# Nanobody swaps against a Peptoclostridium ACT domain-containing protein

Target, an ACT domain-containing protein from Peptoclostridium: MERMLSLKVESGMETLLRVVGVLRRKEFDIKNLQMDFSQCGGSSLLITLNDSEKQGLKQAIKQMEKLVDVYEITEFKGEN

Starting nanobody binder, numbered sequentially along the chain: QVQLQESGGGLVQAGSSLRLACAATGSILSILEMGWYRQAPGKQRGMVAIIELFGDIDYADSVKGRFTISRDNAKNTVYLQMNSLKPEDTATYYCHAQALIQVGGTITMYDYWGQGTQVTVSS

Here is the predicted structure of the unmutated complex.
Amino acid sequence: MERMLSLKVESGMETLLRVVGVLRRKEFDIKNLQMDFSQCGGSSLLITLNDSEKQGLKQAIKQMEKLVDVYEITEFKGEN
Amino acid sequence: QVQLQESGGGLVQAGSSLRLACAATGSILSILEMGWYRQAPGKQRGMVAIIELFGDIDYADSVKGRFTISRDNAKNTVYLQMNSLKPEDTATYYCHAQALIQVGGTITMYDYWGQGTQVTVSS
Repeated sequence: MERMLSLKVESGMETLLRVVGVLRRKEFDIKNLQMDFSQCGGSSLLITLNDSEKQGLKQAIKQMEKLVDVYEITEFKGEN
Repeated sequence: QVQLQESGGGLVQAGSSLRLACAATGSILSILEMGWYRQAPGKQRGMVAIIELFGDIDYADSVKGRFTISRDNAKNTVYLQMNSLKPEDTATYYCHAQALIQVGGTITMYDYWGQGTQVTVSS
């Protein structure tokens, strides 16, 4: 089972790269990343992580919640 | 369409140096990670050196102090300076990149691999 993050972001590329930066600095390995832009609002960002057992994801989420234009972070398990 | 082009391989004597280059071409929005893996016949492909988006670098223990990775962001190119080469460094060296690609309203991450360049180190 893979761990997945779903995020809403208001800005484009810069905010996405900062989210990636947080995850990489906490040594989470990103398997997949997809962001869909919305014309009427924020973008949806879906991130799949390789290491389903690595600790510290909750702290990474807290750090990402402090970023400008990042909100509605949901962790869930996805099919491999 | 994204392509990775490796160059700089060859046959050299132990103790020599080589410099590999890998250029990424195509419609690339951003490169999250880029670097080098190697594979000897009958072995699994293993990491040699990678450089990440914000400049963090990781090396395999077997090459630390001998190999140096660097990047030219303007050209989407990474280099591997290989000094003090040993026969055990003999392998096919593959460039790898994790890149963000935009198609319409969607940005997706993909992994890309080069075709490989042979490095052979003789005694």

All structures and binding effects here are computed predictions, not measurements.

## Along the target's helices and strands

Problem. Rate E33L/T106I as positive, negative or null for predicted affinity, taking the starting binder as the template.

Solution. Positive, most likely, and this variant becomes the template. In CDR1, position 33 trades a salt bridge with target R24 for packing against it. In CDR3, position 106 loses its hydrogen bond to target D36 but packs on both Q34 and D36. Binder E52 also loses its R24 salt bridge, while L32 gains a backbone hydrogen bond there. Added nonpolar contact may outweigh the lost polar bonds, but neither swap is isolated.

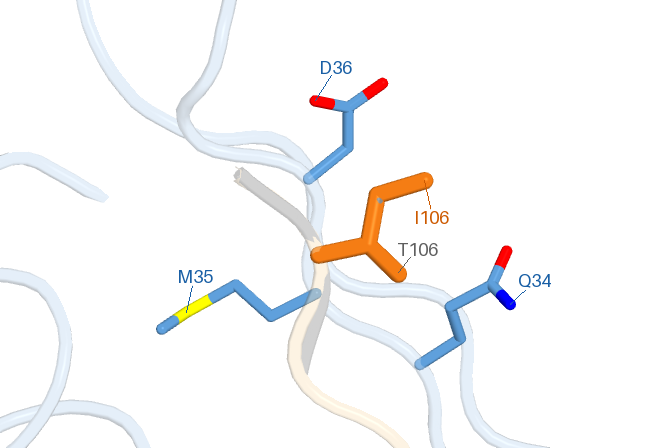
T106I beside target Q34, M35 and D36, with the old side chain gray, the new one orange and target residues blue. The close-ups each come from a single predicted structure, whose polar contacts are dashed; the description keeps to bonds found in a majority of the models.

Problem. Would L32F/D56Y be predicted to make binding worse or better?

Solution. Much worse in the model. F32 keeps the contact with target V20 and reaches L17, but loses the backbone hydrogen bond to R24, and binder L33 stops packing on R24. Position 56 in CDR2 only grazes target R25 either way. The ring at 32 may crowd the helix, though the pair cannot settle that.

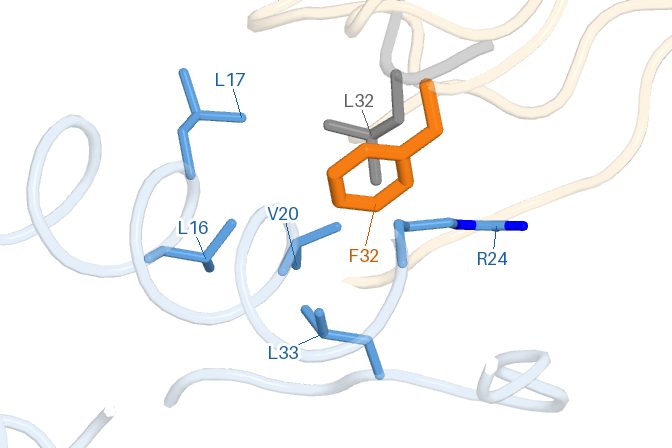
L32F with target L16, L17, V20, R24 and L33.

Problem. Relative to the template, is S30V in CDR1 expected to raise or lower binding?

Solution. Neither; predicted binding stays about level. Serine only brushes target M13 and L17, and valine makes no lasting contact, so little seems to be at stake. The template stays.

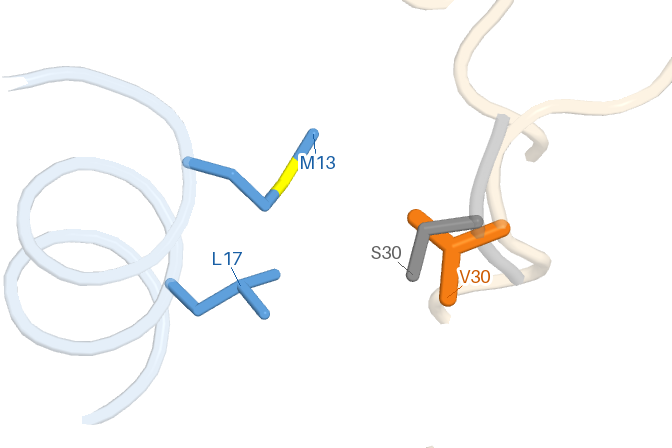
S30V near target M13 and L17.

## CDR3 and the target's strand

Problem. Rate I107S as positive, negative or null for predicted affinity.

Solution. Strongly negative, most likely. I107 pairs its backbone with target M35 and packs against M35 and F37. With serine, the model cannot place the binder reliably. A small polar side chain probably removes the hydrophobic support for this pairing.

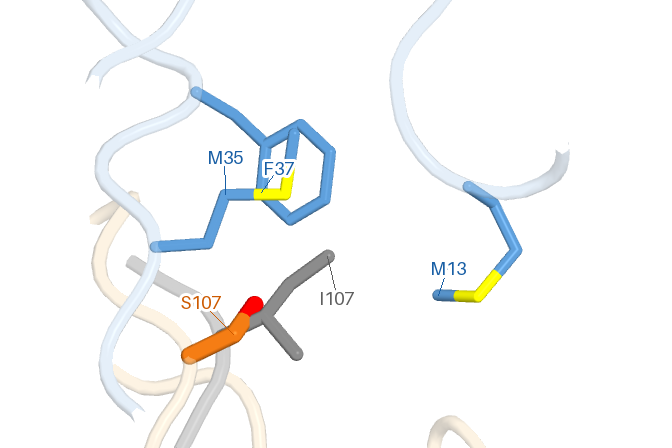
I107S with target M13, M35 and F37.

Problem. Would G105S make modelled binding worse or better?

Solution. Neither. Serine preserves glycine's backbone hydrogen bond with target F37 and adds packing on F37 and S38. The backbone bond may be what matters, since the extra contact brings no clear gain. G105 is kept.

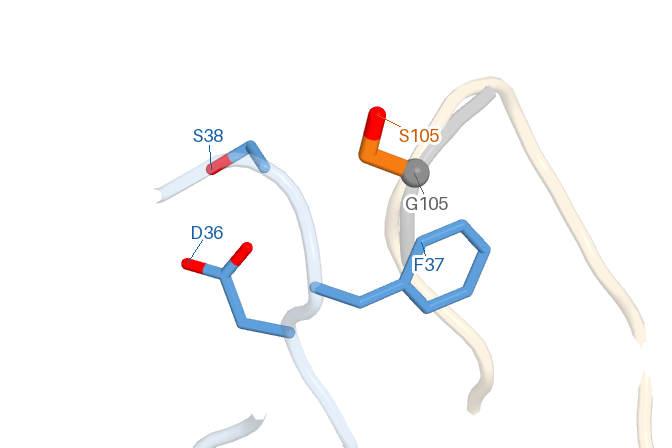
G105S beside target D36, F37 and S38.

## CDR1 and CDR2 around target L17 and R24

Problem. Is F54Y expected to raise or lower binding?

Solution. Neither; it likely leaves binding about unchanged. F54 in CDR2 rests against target L17, which tyrosine only skims. That contact seems to matter little in this template, which keeps F54.

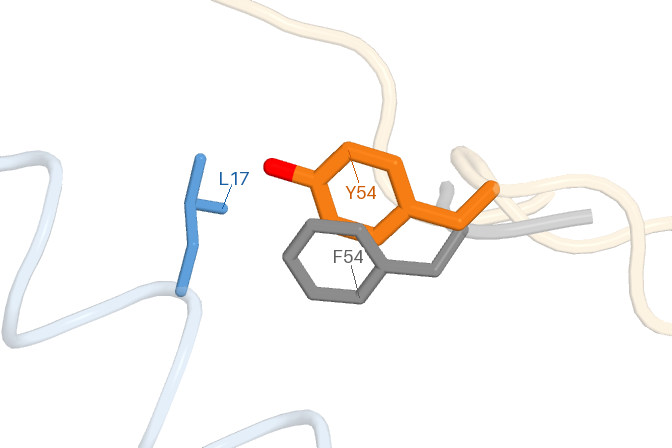
F54Y near target L17.

Problem. How does L32F/F54L rate for predicted affinity?

Solution. Negative, most likely. F32 packs on target L17, V20 and R24, while L54 scarcely reaches L17. Binder E52 regains its salt bridge, but the backbone bond from 32 and the packing of 33 on R24 disappear again. Both variants containing L32F fall behind, casting suspicion on the ring without isolating it.

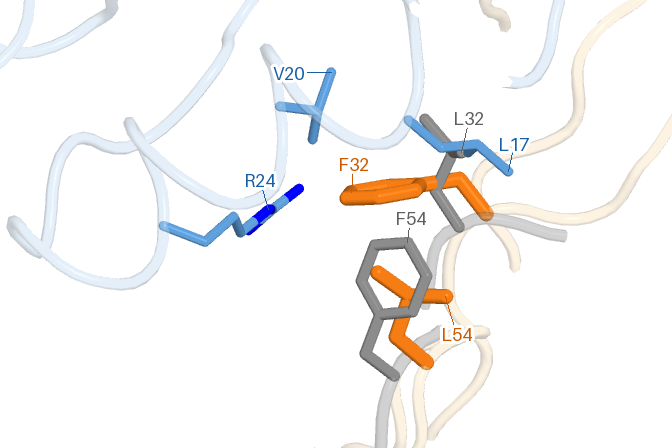
L32F/F54L with target L17, V20 and R24.

Problem. Would E52D be predicted to make the binder worse or better?

Solution. Better in the model, and it joins the template. Glutamate here only packs on target R24, whereas aspartate also forms a salt bridge. The shorter side chain probably positions its charge better. Binder F54 shifts from target L17 to G21, and Q98 gains a hydrogen bond to the backbone of target I30, although binder L32 and L33 loosen their hold on R24.

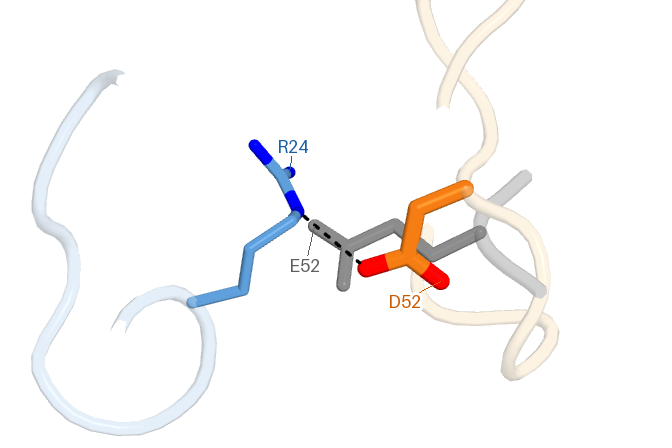
E52D beside target R24.

Problem. Against this template, is S30V expected to raise or lower binding?

Solution. Neither, most likely. Serine grazes target M13, and valine grazes M13 and L17. The position again appears peripheral, and S30 stays.

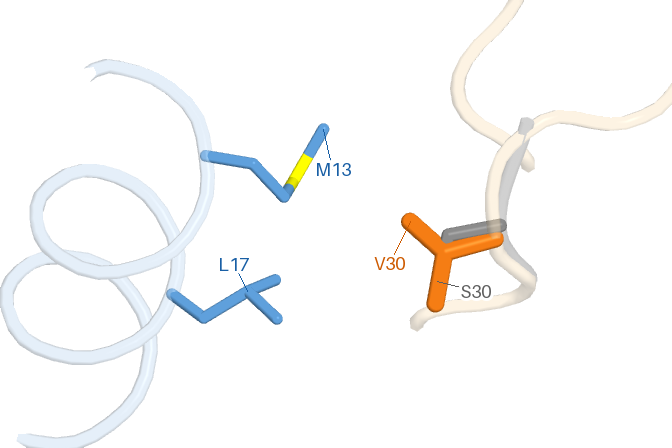
S30V with target M13 and L17.

Problem. Rate L33F as positive, negative or null for predicted affinity.

Solution. Negative, most likely. Phenylalanine packs on target R24, which leucine now hardly reaches, but binder I107 loses its packing on target M35. The bulkier ring may shift the binder at a cost elsewhere.

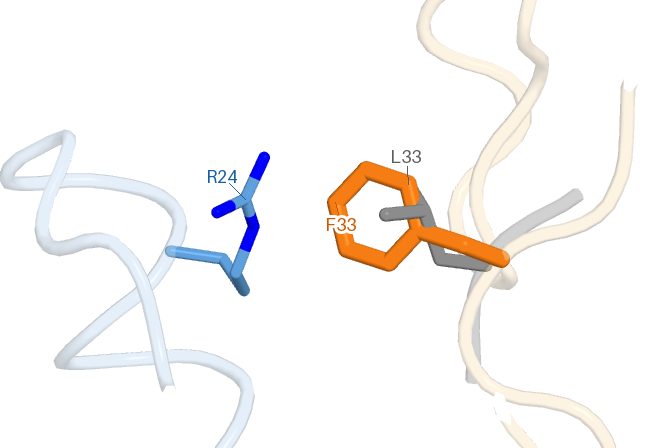
L33F beside target R24.

## The patch around target M13

Problem. Would L29D/I107M make modelled binding worse or better?

Solution. Worse. In CDR1, aspartate loses leucine's packing on target M13. Binder M107 keeps the backbone bond with target M35 but packs on M13 instead of M35 and F37. Either a charge beside a nonpolar patch or the redirected methionine could be responsible.

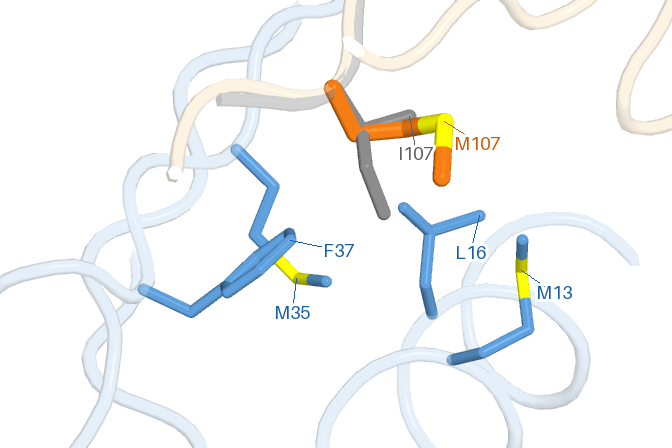
I107M with target M13, L16, M35 and F37.

Problem. Is L29V expected to raise or lower binding?

Solution. Neither, most likely. Valine still packs on target M13, suggesting that a smaller hydrophobic side chain suffices. The template keeps L29.

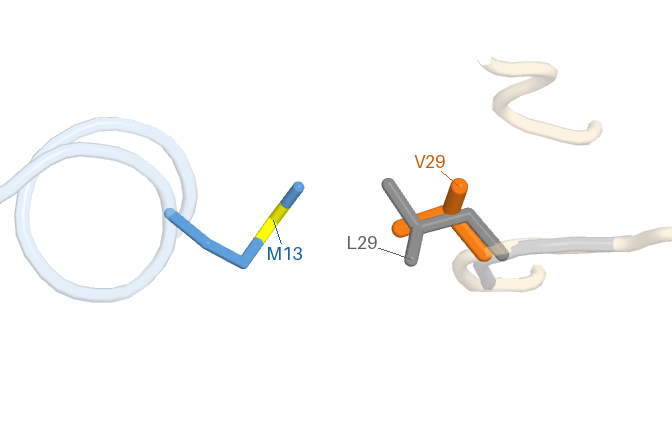
L29V beside target M13.

Problem. How does L100G rate for predicted affinity?

Solution. Strongly negative, most likely. L100 in CDR3 packs on target M13, and with glycine no dependable binding arrangement emerges. Glycine removes that hydrophobic surface and may also make the loop too flexible.

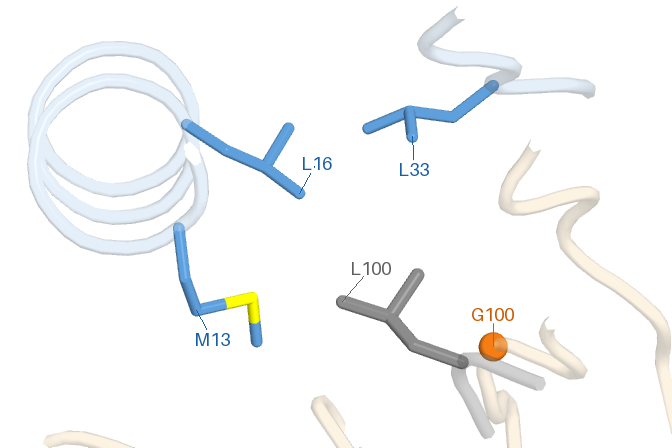
L100G laid onto the template's pose, with target M13, L16 and L33.

## CDR2 and CDR3 across the interface

Problem. Would L53D be predicted to make binding worse or better?

Solution. Worse in the model. This CDR2 position gives up packing on target L17 for a salt bridge with R24. Since binder D52 already pairs with that arginine in the template, a second acid probably adds less than the leucine supplied.

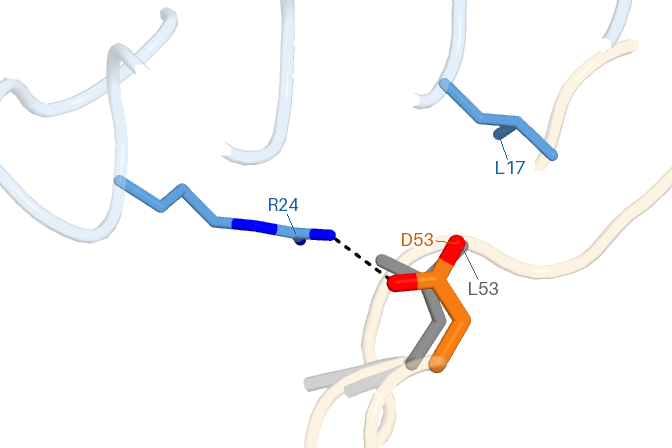
L53D with target L17 and R24.

Problem. Is D52W/T108P expected to raise or lower binding?

Solution. Lower it sharply, most likely. Tryptophan packs on target R24 but cannot form the salt bridge, which binder D58 takes up. Proline loses threonine's hydrogen bond to target Q34 and may distort the CDR3 strand. Either swap could account for the drop.

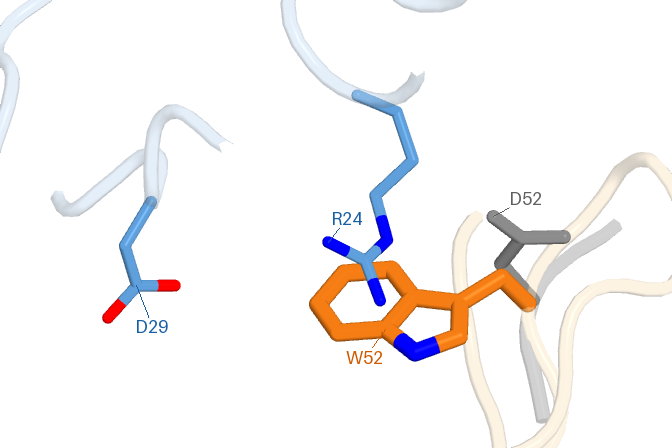
D52W with target R24 and D29.

Problem. Rate I107L as positive, negative or null for predicted affinity.

Solution. Negative, most likely. Leucine retains the backbone bond with target M35 and the packing on M35 and F37, so the contacts do not explain the loss. Isoleucine's beta branching may suit the extended backbone better.

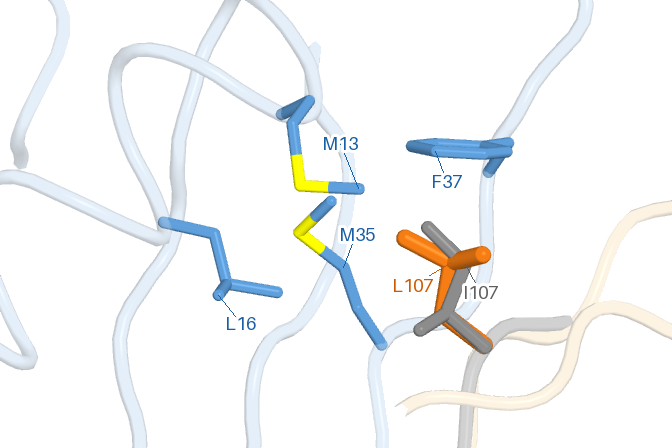
I107L with target M13, L16, M35 and F37.

Problem. Would D56Y make modelled binding worse or better?

Solution. Better, and it joins the template. Aspartate has no lasting target contact, whereas tyrosine packs on target E27, although binder I107 loses its packing on M35. The ring plausibly adds contact while removing a negative charge near an acidic residue. This points toward L32F as the trouble in L32F/D56Y, though that template differed.

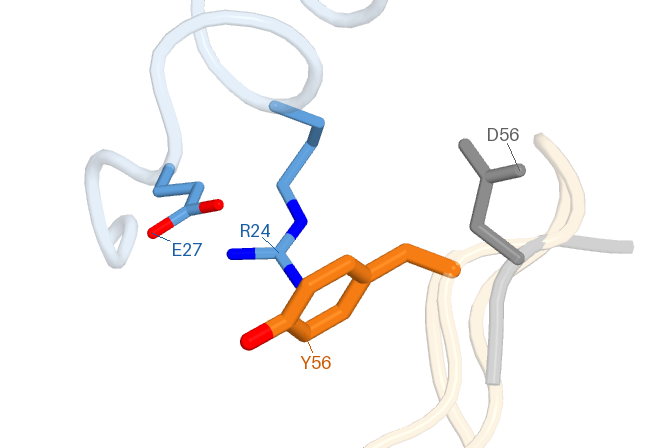
D56Y with target R24 and E27.

## The whole interface

The best design carries E33L/E52D/D56Y/T106I. It is predicted to bind far better than the starting nanobody, with a confidently modelled interface.

Its sequence: QVQLQESGGGLVQAGSSLRLACAATGSILSILLMGWYRQAPGKQRGMVAIIDLFGYIDYADSVKGRFTISRDNAKNTVYLQMNSLKPEDTATYYCHAQALIQVGGIITMYDYWGQGTQVTVSS

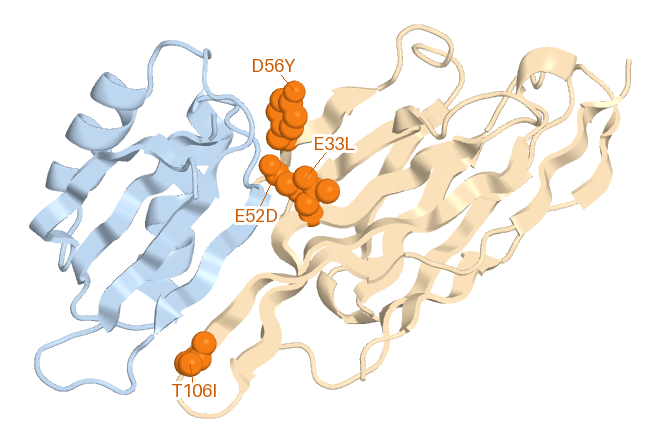
The final complex, with the target pale blue, the binder pale orange and side chains that differ from the start as orange spheres.

The predictions favor a CDR3 that runs along the target's strand, with backbone bonds from binder 105, 107 and 109 to target F37, M35 and L33. Isoleucine is the best residue tried at 107, finally packing on target L16 and F37. Alongside it, binder I106 covers target Q34 and D36, T108 hydrogen-bonds to Q34, and M109 lies against I30 through L33.

Target M13 calls for hydrophobic partners: leucine at binder 100, and leucine or valine at 29. Along the helix, the predictions favor leucine at binder 32 against target V20, leucine at 53, and leucine over phenylalanine at 33. Aspartate at binder 52 suits target R24, and tyrosine at 56 suits E27. Binder 30, 54 and 105 tolerate the modest single swaps tried.

The predictions argue against stripping the hydrophobic side chain from 100 or 107, or placing a second acid at 53. They also disfavor F32, D29, M107, W52 and P108 in the binder, less certainly because each appears only in a pair.